Student: The site on cellular retinoic acid-binding protein 1 features a methionine on a helix, with several binder side chains gathered around it.

The target sequence is MDGWTKESVCREAAEETEDQSHTPGREMANFSGTWKMRSSENFDELLKALGVNAMLRKVAVAAASKPHVEIKQDGEHFYIKTSTTVRTTEISFQIGEEFNEETVDGRKCKSLATWETENKIYCKQTLVSGNGPKTFWSRELKGDELILVSLVI

The starting minibinder, of 93 residues, is DLEARFERLLDELQKEGGPAPQIVFELIREAGFEAYRAKRQGDTRREERLFRRFQRRVRRVLEEQGVENEELIRQVMEFLDLIFRMIFQGAQQ

Predicted starting complex, target first:
Amino acid sequence: MDGWTKESVCREAAEETEDQSHTPGREMANFSGTWKMRSSENFDELLKALGVNAMLRKVAVAAASKPHVEIKQDGEHFYIKTSTTVRTTEISFQIGEEFNEETVDGRKCKSLATWETENKIYCKQTLVSGNGPKTFWSRELKGDELILVSLVI
Amino acid sequence: DLEARFERLLDELQKEGGPAPQIVFELIREAGFEAYRAKRQGDTRREERLFRRFQRRVRRVLEEQGVENEELIRQVMEFLDLIFRMIFQGAQQ
């Protein structure tokens, strides 16, 4: 346990606002639906690992955002729209093909999403320029919850 | 002092309850991250434009949400100004 203290993990859980079929079985899961964030853990530690100053971290944690997430999935193609009252982000990607994105702290990166399991996609992010911590995310369908993990190494 | 101002604003917003206080913090967070991104990119030419844009945005959203507490509005705007100066002052040194 002691050799992995360099990682910072933020876990966020969202629940579906309208029922849709999420039958993972032998097929890859279908993430389509509308989702509302229910909880968030360790966001401060994630931002600290990214080098965000303490005051901005306090502001970010105090905001306690609970975004609305819309996912449209067609086979291996994903469209994910994440909305709060003040910010909307949209990404579209194909599994296995790089796409443009921003890290959690807003740096431009190239993202590459792949299936980790039948119900989990995992994304590696590479900064477009400069150096910095390595960042990743995953989205996993666990029953009626969508689990987003953000990881910094 | 900035820490003390943050704590006071947090207390006052929590006393208001409901979605308006949450929206205020979301606005301050967004403004702070945008300023932080601009600082990281070395884009000092945008500092004043960015600040004015967020000032207008914050005022507009407060009006739309029906926030009537004028002292609270003043505190929010002052805190936003302090956050921007803190972030960009560090970039100027």

How do they meet?

Tutor: Structures and binding changes here are all computed predictions, not measurements. That methionine is target Met55, touched by the binder's first and fourth helices. The binder's second helix runs along the target's helical surface, including Leu56, Val59 and Ala63, and reaches target Val86 and Arg87.

Student: Our first trial changes binder phenylalanine 25 to histidine. Which binds more strongly, the variant or the start?

Tutor: The start is predicted to, by far, so it remains the working design. Phe25, in the second helix, rests against target Ala62 and Ala63, whereas histidine yields no reliable bound arrangement. Those alanines probably offer little to a polar ring.

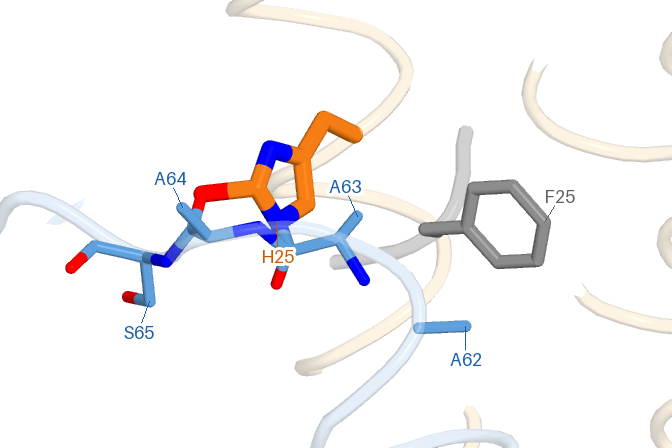
Phenylalanine 25 to histidine, with the old side chain gray, the new one orange, and target Ala62 through Ser65 blue. Only one of the repeated predictions is pictured each time, with dashes for its possible hydrogen bonds; a bond that most other predictions lack is treated as absent in the text.

Student: Does glutamine 22 to leucine raise, lower or preserve binding?

Tutor: It sharply lowers predicted binding. Gln22, early in the second helix, only grazes target Ala62 through Ser65, and with leucine the binder cannot be placed confidently. Perhaps a branched hydrocarbon fits poorly where the target's helix gives way to a loop.

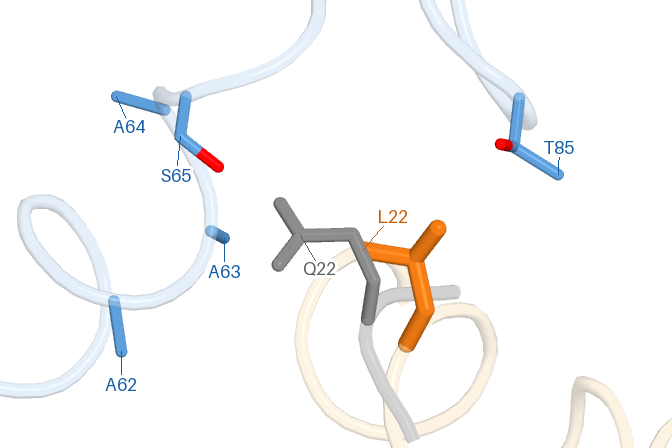
Glutamine 22 to leucine, beside target Ala62 through Ser65 and Thr85.

Student: How would you characterise phenylalanine 25 to methionine?

Tutor: Predicted binding is impaired, though less than with histidine. No dependable complex emerges to show what replaces the packing on target Ala62 and Ala63. Both results suggest that this spot prefers a side chain that is flat as well as nonpolar.

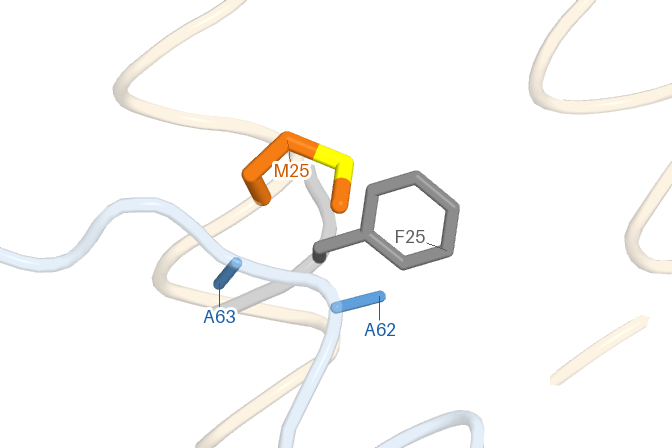
Phenylalanine 25 to methionine, beside target Ala62 and Ala63.

Student: Is leucine 27 to phenylalanine an upgrade or a downgrade?

Tutor: A large predicted downgrade. Leu27, in the second helix, lies against target Val86, and the variant's placement is uncertain. The larger, rigid ring may crowd that loop.

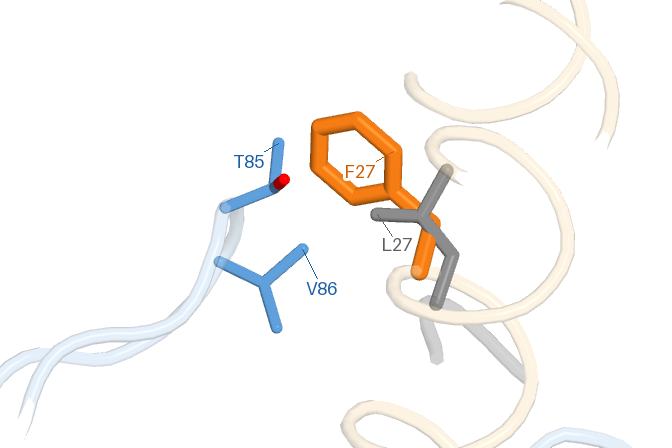
Leucine 27 to phenylalanine, beside target Thr85 and Val86.

Student: Take glutamine 22 to alanine, glutamate 30 to leucine, tyrosine 36 to glutamine and arginine 60 to alanine together. Do they help or hurt?

Tutor: Neither, in the prediction, so the working design stays. On the second helix, Ala22 still skims the target, and Leu30 keeps the packing on target Arg87 without the salt bridge. Tyr36 touches target Val52 and Leu56 and hydrogen-bonds to the target's Gly51 backbone, while Gln36 merely brushes that leucine. Binder position 60 has no lasting contact either way. The lost interactions may be dispensable, or offset within the group.

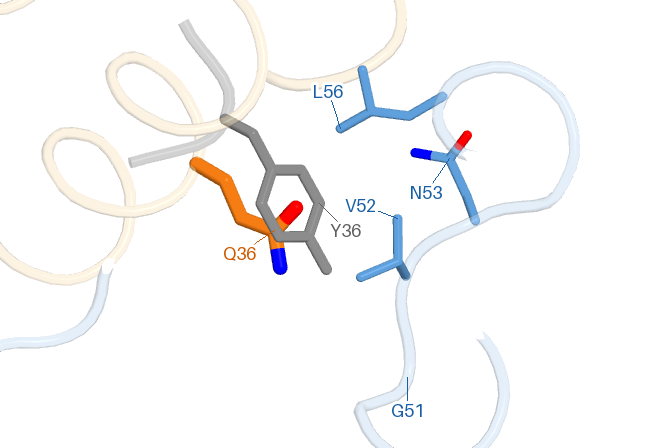
Tyrosine 36 to glutamine, beside target Gly51, Val52, Asn53 and Leu56.

Student: Tell me plainly whether leucine 80 to glycine helps or harms binding.

Tutor: It is predicted to help greatly, and Gly80 enters the working design. Neither residue at this fourth-helix position keeps contact with the target, so direct contacts don't explain the gain. Glycine usually destabilises helices, but removing bulk might let the binder's helices settle differently.

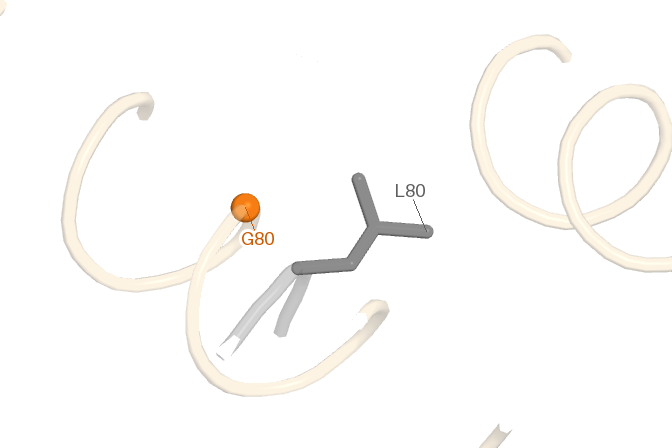
Leucine 80 to glycine, with no target residue near enough to draw.

Student: Rank this against the working design: glutamate 3 to arginine, glutamate 26 to isoleucine, phenylalanine 33 to tyrosine and phenylalanine 79 to tryptophan.

Tutor: The working design is predicted to bind far more strongly. Its Glu3 pairs with target Lys58, Glu26 hydrogen-bonds to target Thr84, Phe33 nestles against target Leu47, Val52 and Leu56, and Phe79 covers target Met55 and Val59. The variant has no trustworthy placement. Charge repulsion, a lost hydrogen bond and bulkier rings are all plausible causes, but none is isolated.

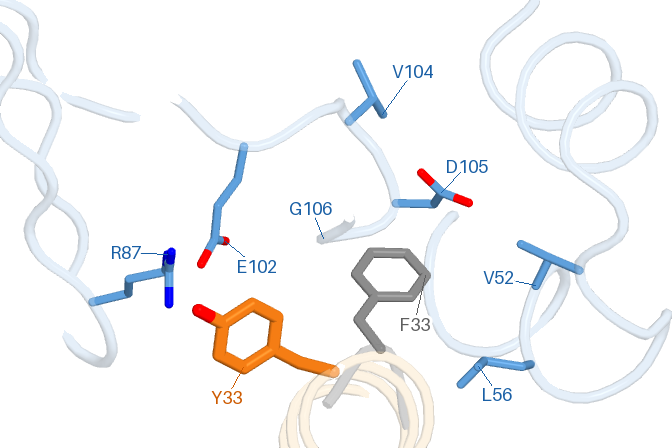
Phenylalanine 33 to tyrosine, overlaid on the earlier design's pose near target Val52, Leu56 and Asp105.

Student: What do lysine 15 to arginine, arginine 29 to alanine and glutamate 30 to leucine do to binding?

Tutor: They raise predicted binding, and all three are carried forward. In the second helix, Ala29 still touches target Ala60 but gives up arginine's hydrogen bond to target Ser65. Leu30 loses the salt bridge to target Arg87, yet lies against both it and target Val86. Binder position 15 stays off the interface. Elsewhere, binder Arg40 moves its hydrogen bond from the backbone of target Leu50 to that of Asp105, and binder Arg57 loses one to target Val86. Compact nonpolar packing may suit this patch, though the credit belongs to the group.

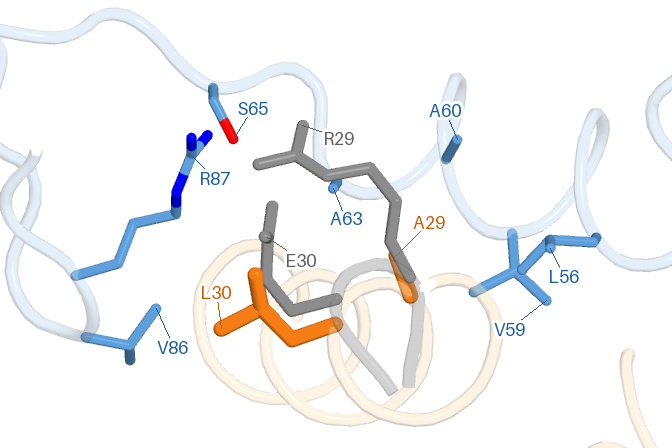
Arginine 29 to alanine and glutamate 30 to leucine, near target Ala60, Ser65, Val86 and Arg87.

Student: Characterise glutamate 7 to aspartate, glutamine 22 to serine, arginine 37 to glutamine and valine 67 to isoleucine.

Tutor: Predicted binding improves, and all four join the working design. Ser22 replaces packing on target Ala63 with a hydrogen bond to its backbone, a job suited to a short polar side chain. Gln37 trades a salt bridge with target Glu102 for contact with target Arg107, possibly easing repulsion between positive charges. Asp7 loses a salt bridge to target Lys58, and binder loop position 67 remains out of contact. Binder Ile23 also gains target Val86, and binder Arg40 returns to target Leu50. No single substitution can claim the gain.

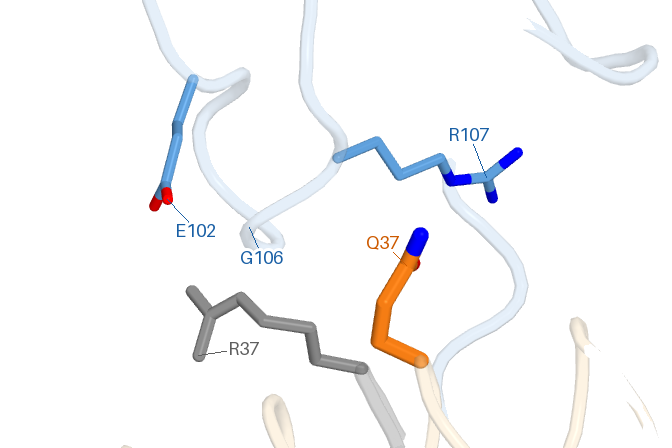
Arginine 37 to glutamine, beside target Glu102, Gly106 and Arg107.

Student: Is aspartate 1 to serine a step up or down?

Tutor: A predicted sideways move, and it isn't kept. Neither residue at the binder's tip steadily engages the target.

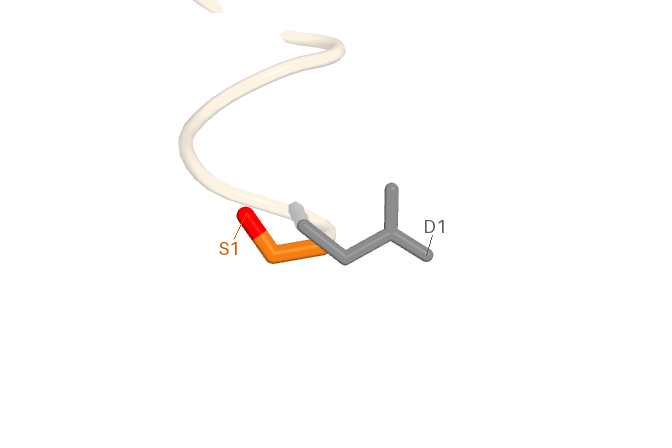
Aspartate 1 to serine, with no target residue within drawing range.

Student: Do glutamate 64 to arginine, glutamine 65 to phenylalanine and asparagine 69 to aspartate help or hurt?

Tutor: They hurt predicted binding. Binder position 65, in the third helix, touches target Thr85 before and after, while the other two make no stable contact. Farther away, binder Tyr36 loses a hydrogen bond to target Asn53 and its packing on target Leu56. Other contacts form, however, so the cause is unclear.

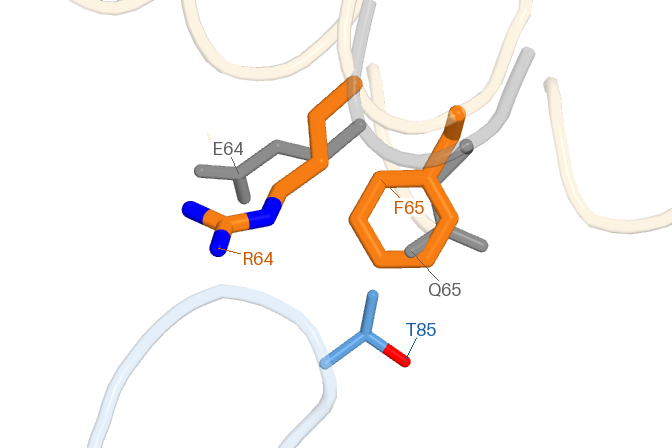
Glutamine 65 to phenylalanine and glutamate 64 to arginine, with target Thr85.

Student: Plainly, do glutamate 3 to aspartate, glutamate 26 to arginine, alanine 29 to phenylalanine and leucine 30 to isoleucine help or harm?

Tutor: They harm predicted binding badly. Asp3 keeps the salt bridge to target Lys58 but loses its packing there and on target Met55. Arg26 loses the hydrogen bond to target Thr84. Phe29 adds contact with target Leu47 and Val59, and Ile30 with target Val86. Meanwhile, binder Phe33 loses target Leu47, and binder Ser22 and Tyr36 lose hydrogen bonds to the target's backbone. The new ring may wedge the second helix away, although this trial doesn't isolate it.

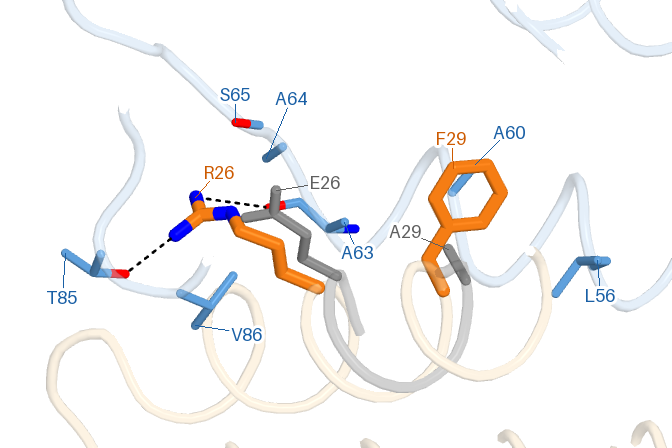
Glutamate 26 to arginine and alanine 29 to phenylalanine, near target Leu56, Ala60, Ser65 and Val86.

Student: Which is stronger, the working design or one with glutamate 26 to aspartate, leucine 27 to phenylalanine, leucine 30 to glycine and phenylalanine 33 to leucine?

Tutor: The working design, by a wide predicted margin. Asp26 keeps its hydrogen bonds and adds a salt bridge to target Arg87, and Phe27 still meets target Val86. But Gly30 hardly reaches target Arg87, and Leu33 retains target Leu56 while losing Leu47, Val52 and Asp105. Thinner packing may be responsible, as may Phe27, which fares poorly alone in the starting design.

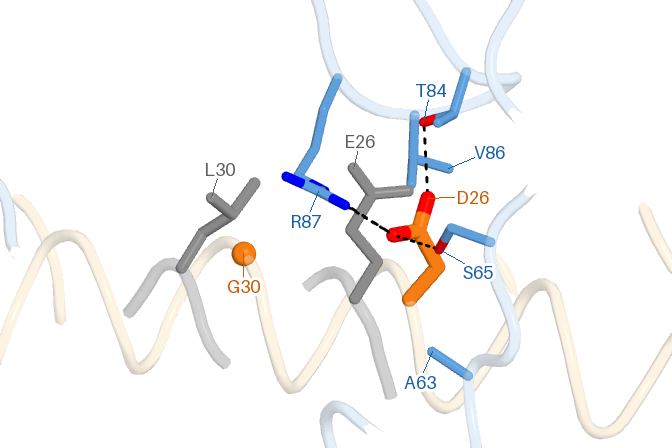
Glutamate 26 to aspartate and leucine 30 to glycine, near target Ser65, Thr84, Val86 and Arg87.

Student: Are leucine 2 to isoleucine, phenylalanine 79 to glutamate and isoleucine 87 to leucine an upgrade or a downgrade?

Tutor: A steep predicted downgrade. Binder Leu87 gains packing on target Met55 and Leu56, but Ile2 nearly loses that methionine, and Glu79 abandons the ring's contacts with target Met55 and Val59. Putting a charge in place of the ring covering this greasy patch is a likely cost, though not separately tested.

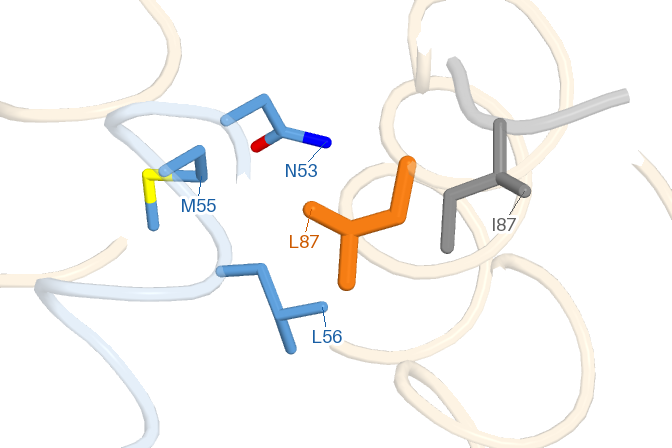
Isoleucine 87 to leucine, beside target Asn53, Met55 and Leu56.

Student: What is the binding outcome of arginine 85 to glutamine?

Tutor: Predicted binding is essentially unchanged, so Arg85 stays. This fourth-helix position has no persistent target contact with either side chain.

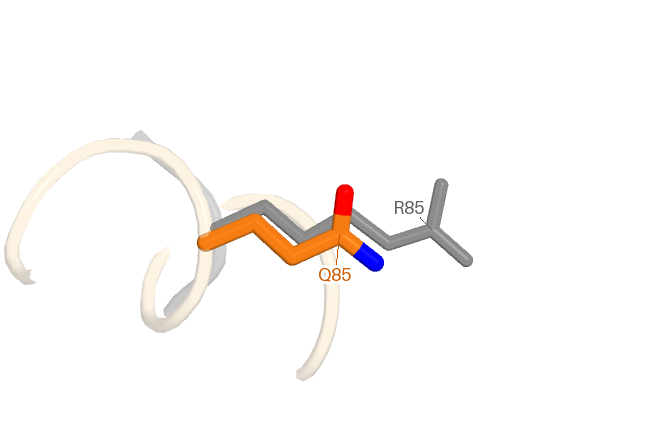
Arginine 85 to glutamine, with no target residue close enough to show.

Student: Which design comes out best overall?

Tutor: The one carrying Asp7, Arg15, Ser22, Ala29, Leu30, Gln37, Ile67 and Gly80. It is predicted to bind far better than the start, with a confidently modelled interface.

Its sequence is DLEARFDRLLDELQREGGPAPSIVFELIALAGFEAYQAKRQGDTRREERLFRRFQRRVRRVLEEQGIENEELIRQVMEFGDLIFRMIFQGAQQ

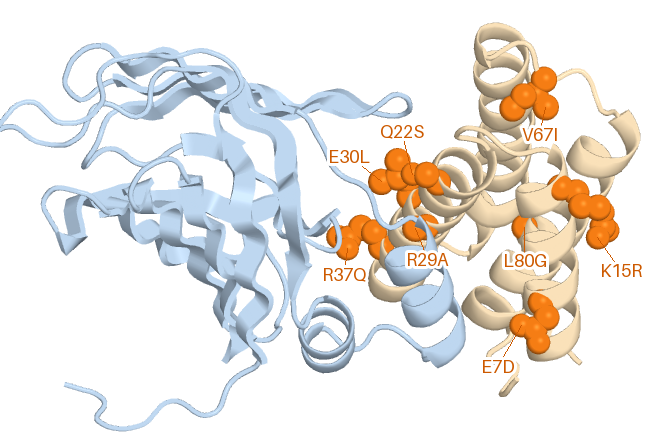
The whole final complex, with the target pale blue, the binder pale orange and side chains that differ from the start as orange spheres.

Student: So what does this target want from a binder?

Tutor: The predictions favor nonpolar cover for its helices. Binder Leu2, Phe6, Phe79 and Met86 surround target Met55, binder Phe25 lies over target Val59, Ala62 and Ala63, and binder Phe33 meets target Leu47 and Leu56. Binder Leu27 and Leu30 suit target Val86 and Arg87, while small Ala29 fits against target Ala60.

Polar binder residues complete the interface: Glu3 with target Lys58, Ser22 with the target's Ala63 backbone, Glu26 with target Ser65 and Thr84, Tyr36 with target Asn53, and Arg40 with target Asp105. Away from the interface, Gly80 is the only substitution that improves the prediction when tried alone.

Single substitutions argue against leucine at binder position 22, histidine or methionine at 25, and phenylalanine at 27. Grouped trials warn, less certainly, against bulk at 29, shrinking 30 and 33, and a charge at 79.